Tuning a nanobody against a Nocardia DUF6573 family protein

The starting design is a 116-residue nanobody that meets its target, a DUF6573 family protein from Nocardia, with its framework as well as its CDR loops. All structures and outcomes here are computed predictions, untested by experiment.

Target sequence: MFENAEVIHSYTRAQAIAEGFLFDVTEAARAEQFRLPVALAPHAYAEAIDYDDNTDAHTARITAVLSAARAAIRDLPESAYRGEFQIDRGEGDAEPDLLTLIAHCGPSDQGEPVITIMRPADD

Starting nanobody: QVQLQESGGGLVQPGGSLRLSCAASGDISSFKATGWYRQSPGKQRELVATIESDGSTFHVYSVKGRFTISRENAKNAWYLQMNSLKPEDTGVYYCHASLGRFNASWGQGTQVTVSS

This is the structural model for those sequences.
């Protein structure tokens, strides 16, 4: 019946992770009590994780982002698909350096729910 | 589907400059964001710079002050001016266009090598 139907190849979340466009943080997110896969969008990663030359801090910064996102999601109604939160890039120093991010829950490649952390401007 | 092609890569000494160009096969005026990524051997592809349709730019920390992204909608093209190049800038540079959330097109890449 549909032998001549054209299949349009679309850019998938799996491809985005494989190519480094999305940063898959699902393993770290499980430790922070997430039940869904979680990835960071590129601008969010650059501003929240990789914002100076201190690469030794990246793992702790990923944990801090996920902890803040989880706390924000916990306070949302069950029907919410989007939560806004802040992290402090000053890391406890006297001068806070606040960055606003969102956690967005939406369908992935096969319709399964996944979480993407991004800047509000990237939503 | 829009096709993207990079040009301008090559071998350059530390401290040198290169200008990368990305040509799109179609109209880019409706693209929300266009940009450049790079991939060094053994590392994941990483963001370098983006420029949005409204002219807003973003440059990652490691290239701020050295690299400048620009965009010419009338020519369906965008550019990366790379100054004060360092060996750490060595990698394959990919142009990138965002058509929507997680809907993107990539070029095939151009090699930039910074070596003494």
């Amino acid at each position: 019946m549909f032998e001549n139907a054209e299949v349009i190849h679309s850019y998938t979340r799996a491809q985005a992770i494989a190519e480094g466009f999305l940063f898959d943080v699902t393993e770290a997110a499980r430790a922070e009590q997430f039940r869904l896969p979680v990835a960071l969008a590129p601008h969010a990663y650059a501003e929240a994780i990789d914002y100076d030359d201190n690469t030794d801090a990246h793992t702790a910064r990923i944990t801090a982002v996920l902890s803040a996102a989880r706390a924000a999601i916990r306070d949302l109604p069950e029907s919410a698909y989007r939560g806004e939160f802040q992290i402090d890039r000053g890391e406890g120093d006297a001068e806070p350096d606040l960055l606003t991010l969102i956690a967005h829950c939406g369908p992935s490649d096969q319709g399964e729910p996944v979480i993407t952390i991004m800047r509000p401007a990237d939503d | 589907q829009v096709q993207l092609q990079e040009s301008g890569g090559g071998l350059v000494q530390p401290g040198g400059s290169l200008r990368l160009s990305c040509a799109a096969s179609g109209d880019i005026s409706s693209f929300k964001a266009t940009g450049w990524y790079r991939q060094s051997p053994g590392k994941q592809r990483e963001l370098v710079a983006t420029i949005e349709s409204d002219g807003s730019t973003f440059h990652v920390y490691s290239v701020k002050g050295r690299f400048t992204i620009s965009r010419e909608n009338a020519k369906n093209a965008w550019y990366l001016q790379m100054n004060s190049l360092k060996p750490e800038d060595t990698g394959v540079y990919y142009c990138h266009a965002s058509l929507g959330r997680f809907n993107a097109s990539w070029g095939q890449g151009t090699q930039v090598t910074v070596s003494s």

Numbering runs sequentially along each chain, without an antibody scheme. The binder's Y37, H96 and W106 gather around target F21, while its L47, T50 and F58 lie along the helix carrying target H43. Binder R45 and E52 form salt bridges with target E19 and R119, respectively. Each step edits the binder and is compared with the best design so far.

What does R101S+N103A do in CDR3? It is predicted to be harmful. R101 had a salt bridge with target D123 and a hydrogen bond to target H104, whereas serine only grazes D123. A103 loses a faint touch on target Y11. The lost pairing may matter, but the edits are not separated.

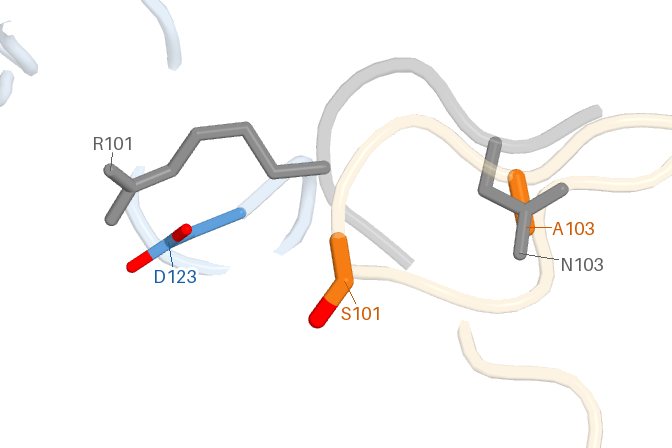
R101S+N103A near target D123, with the old binder laid onto the new pose; old side chains are gray, new ones orange and target residues blue. Dashes in these pictures mark polar contacts in a single prediction; some don't hold up in repeat predictions, and the text doesn't count them.

How does K32W+T50Q, in CDR1 and CDR2, fare? The modelled interface deteriorates sharply. K32 hydrogen-bonded to the backbone of target A121, and T50 to target H43. The variant has no reliable placement, so neither larger side chain can be singled out.

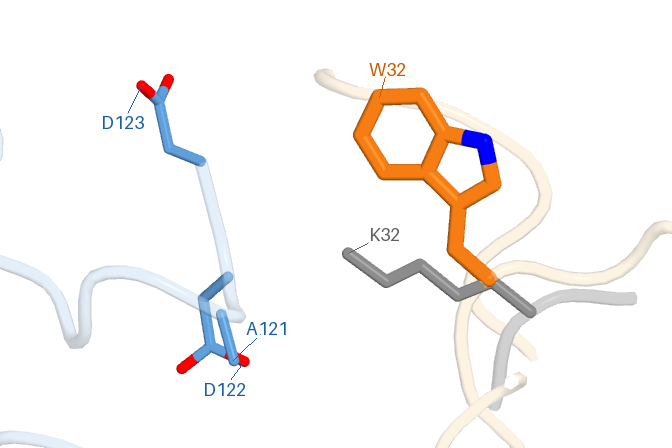
K32W with target A121, D122 and D123.

What follows from F58S+F102H, in CDR2 and CDR3? Predicted affinity falls. F58 rested on target H43, A46 and E47; serine hydrogen-bonds to E47 but leaves A46, and the binder shifts. Position 102 touches only lightly before and after, so lost packing at 58 is a plausible cause.

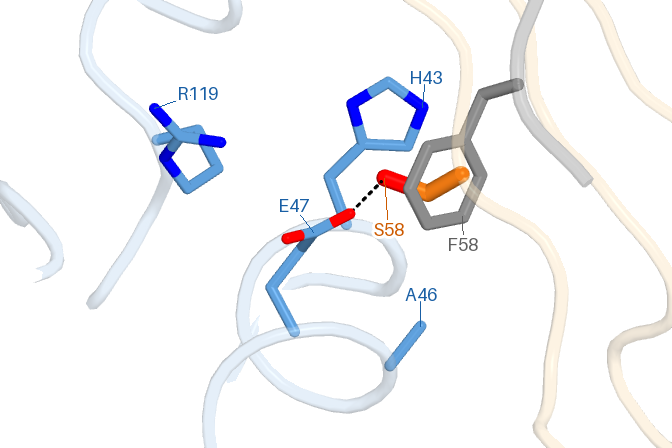
F58S with target H43, A46 and E47.

And S30R+R101L, in CDR1 and CDR3? The pair is predicted to boost binding and is carried forward. Position 30 makes no lasting contact either way. L101 trades arginine's polar contacts for packing on target F21. The binder shifts, and its F102 now lies against target R13 and forms a backbone hydrogen bond with target Y11. Leucine probably suits this greasy patch, though it is not tested alone.

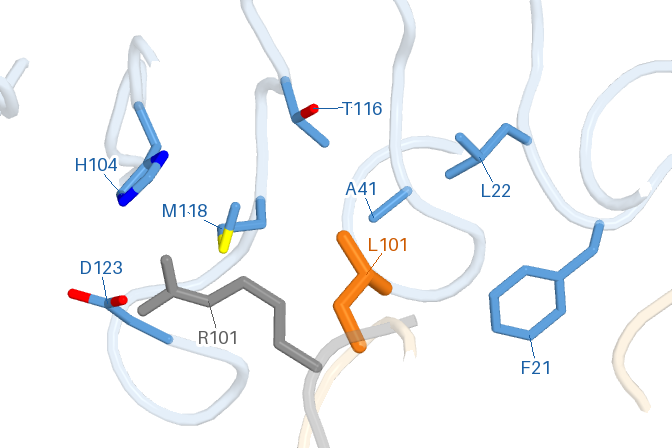
R101L with target F21, L22, H104 and D123.

What happens with F102->A? Predicted affinity falls steeply. The ring packed on target R13 and L22, while alanine merely brushes target Y11 and loses the backbone bond. A methyl group seems too small to hold the loop there.

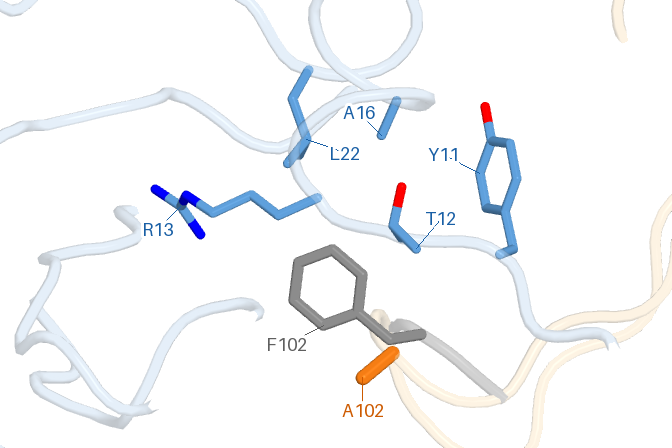
F102A with target Y11, R13 and L22.

What does F58->T bring? It is predicted to be very harmful. Threonine hydrogen-bonds to target H43 and E47 but gives up target A46, and binder R45 and F102 lose backbone bonds elsewhere. Polar bonds apparently cannot replace a broad hydrophobic side chain on this helix.

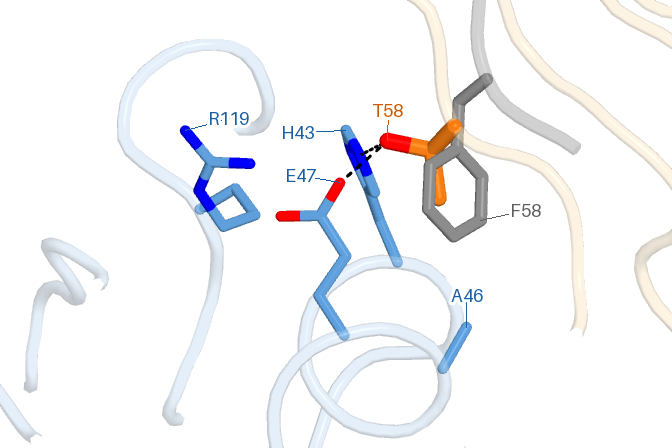
F58T with target H43, A46 and E47.

How about T50P+E52L in CDR2? The pair is predicted to diminish binding greatly, leaving no dependable pose. Proline lacks the hydroxyl that bonded to target H43, and leucine lacks the charge that paired with target R119. Either loss, or backbone strain from proline, could be responsible.

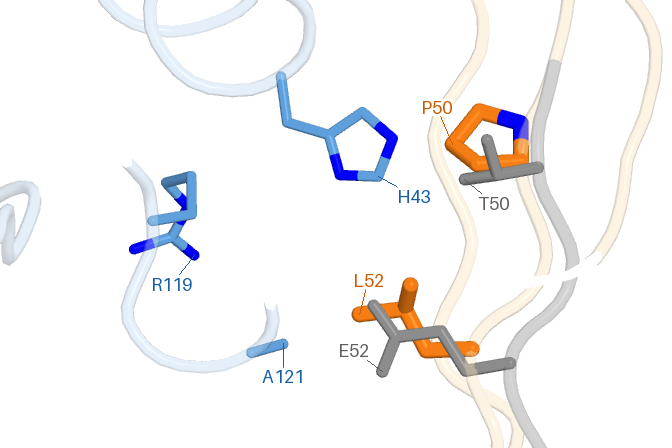
T50P+E52L with target H43, R119 and A121.

Where does F102->V lead? The modelled interface deteriorates. Valine only skims target Y11, A16 and L22, the backbone bond disappears, and binder L101 comes off target F21. Hydrophobicity without enough reach seems insufficient.

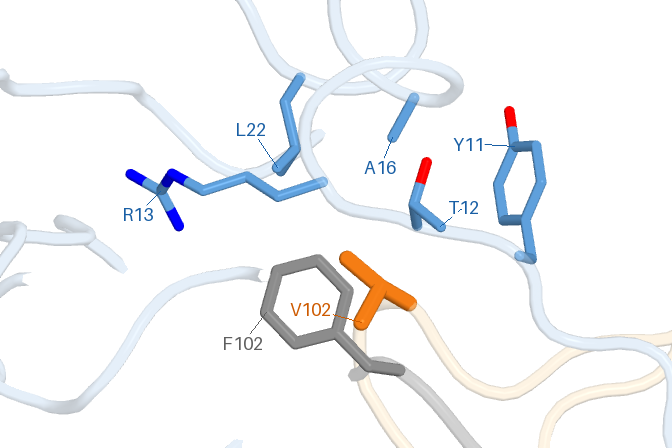
F102V with target Y11, A16 and L22.

What comes of F102W+N103D? Predicted affinity falls. Tryptophan keeps target L22 but loses the packing on target R13 and the backbone bond, and D103 has no steady partner. Binder H96 also leaves target F21. The larger ring may fit poorly, although the added charge could contribute.

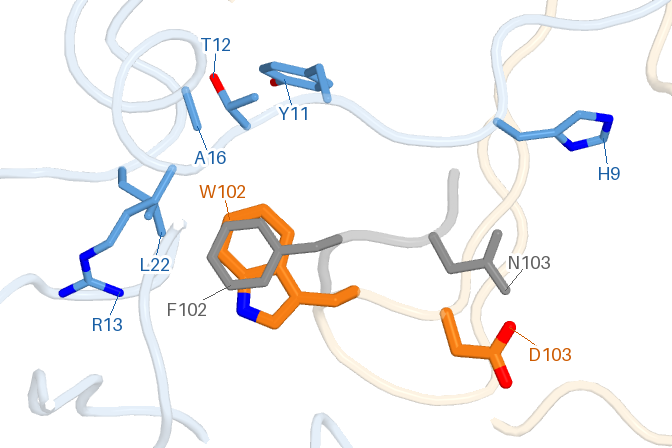
F102W+N103D with target H9, Y11, R13 and L22.

What about F102->Y? It is predicted to be harmless, with no clear gain, and is not kept. Tyrosine preserves phenylalanine's contacts, adding packing on target T12 and a hydrogen bond to target R13. The site seems to tolerate the hydroxyl without rewarding it.

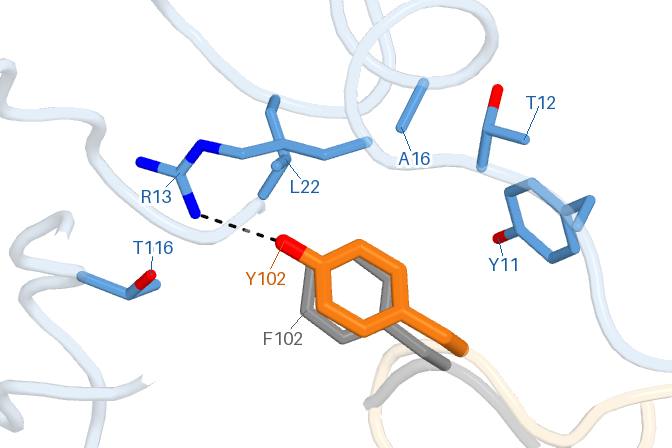
F102Y with target Y11, T12, R13 and L22.

How does F58T+L101Y turn out? The modelled interface deteriorates severely, and no trustworthy pose remains. F58 had covered the target's H43 helix, and L101 target F21. Since F58->T was very harmful alone in the predictions, this says little about tyrosine at 101.

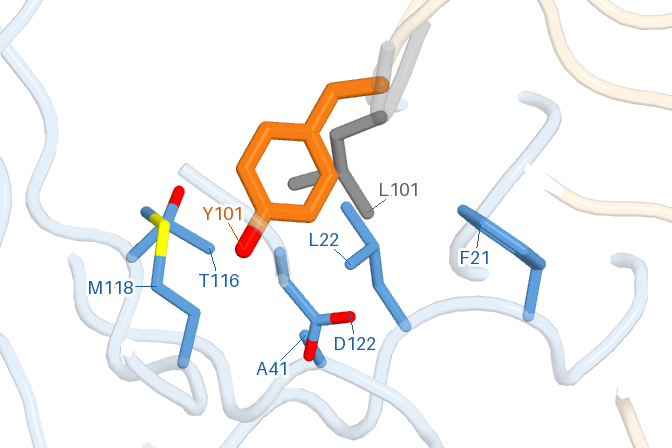
L101Y with target F21, L22 and M118.

What is the effect of L101->N? Predicted affinity plunges. Leucine packed on target F21; with asparagine, similar in size but polar, the binder finds no convincing position. This suggests that the contact depends on a nonpolar surface.

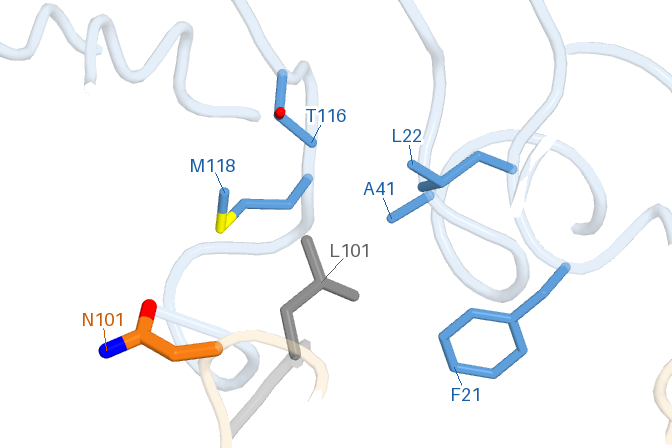
L101N with target F21, L22 and A41.

What does H96W+F102D do in CDR3? It is predicted to be strongly harmful. H96 lay on target F21, and F102 on target R13 and L22, but the variant cannot be placed with confidence. Crowding at 96 or a charge replacing the ring at 102 might each explain it.

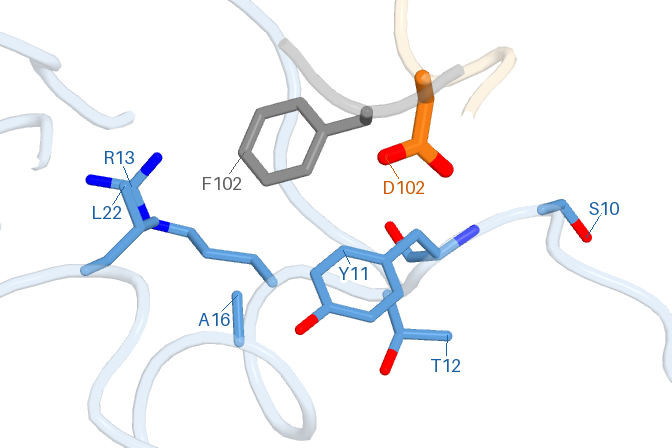
F102D with target Y11, R13 and L22, the variant laid onto the earlier design's pose.

And F58L+A104Y, in CDR2 and CDR3? Predicted affinity holds about level, and the pair is not kept. L58 retains target H43 and E47 but not A46. Where alanine hardly reached target H9, Y104 forms a backbone bond with it and packs on target Y11 and F21. Binder L101 loses F21, so gains and losses may cancel.

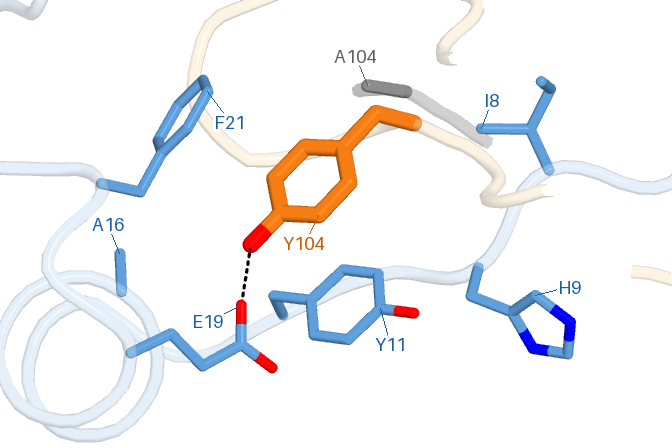
A104Y with target H9, Y11 and F21.

What results from F102L+N103Q? The pair is predicted to be harmless but no better, and the best design so far stands. L102 keeps the backbone bond and target R13, exchanging target L22 for packing on target Y11 and F21. Q103, like the asparagine before it, only brushes the loop around target H9.

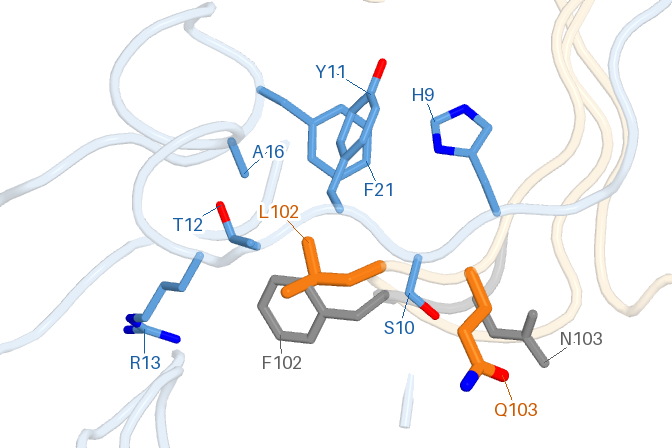
F102L+N103Q with target H9, Y11, R13 and F21.

How does F102->L fare alone? The modelled interface improves, and the edit is carried forward. Leucine again packs on target Y11, R13 and F21 with the backbone bond intact, so its shape may suit this hollow better than a flat ring. Binder R45 also regains its salt bridge with target E19. N103->Q apparently offset the benefit in the previous step, though its light contacts do not show why.

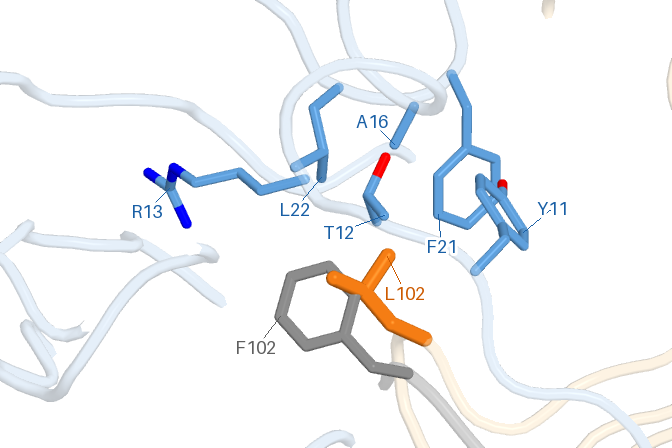
F102L with target Y11, R13, F21 and L22.

What does R30I+A33E do in CDR1? It is predicted to be helpful and is kept. Position 30 still has no steady contact. Unlike alanine, E33 reaches the target, hydrogen-bonding to H43 and forming a salt bridge with R119, despite the like charge of nearby D122. Binder Y61 gains a hydrogen bond to target D53. Glutamate is the likelier contributor, but it is not tested alone.

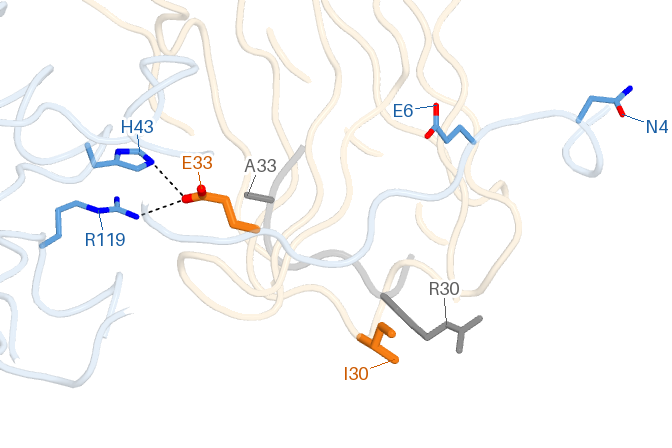
R30I+A33E with target H43 and R119.

The best design overall carries S30I+A33E+R101L+F102L. Its interface is modelled with confidence, and its predicted affinity is far above that of the start.

Final nanobody: QVQLQESGGGLVQPGGSLRLSCAASGDISIFKETGWYRQSPGKQRELVATIESDGSTFHVYSVKGRFTISRENAKNAWYLQMNSLKPEDTGVYYCHASLGLLNASWGQGTQVTVSS

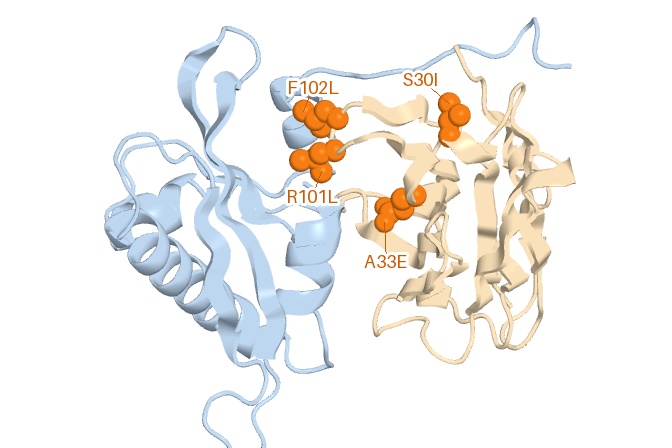
The whole final complex, with the target pale blue, the binder pale orange and side chains that differ from the start as orange spheres.

The predictions favor hydrophobic cover around target F21, supplied by binder Y37, H96, W106 and leucines at 101 and 102. Position 102 does best with leucine and accepts phenylalanine or tyrosine. On the target's H43 helix, they favor a large hydrophobic residue at binder position 58, alongside L47 and the hydrogen-bonding T50. Complementary charges complete the interface, with binder E33 and E52 facing target R119 and binder R45 facing target E19.

The predictions argue against alanine or valine at 102, asparagine at 101 and threonine at 58, even where new hydrogen bonds form. Proline or glutamine at 50, leucine at 52, aspartate at 102 and tryptophan at 32, 96 or 102 also call for caution, though each appears only alongside another edit.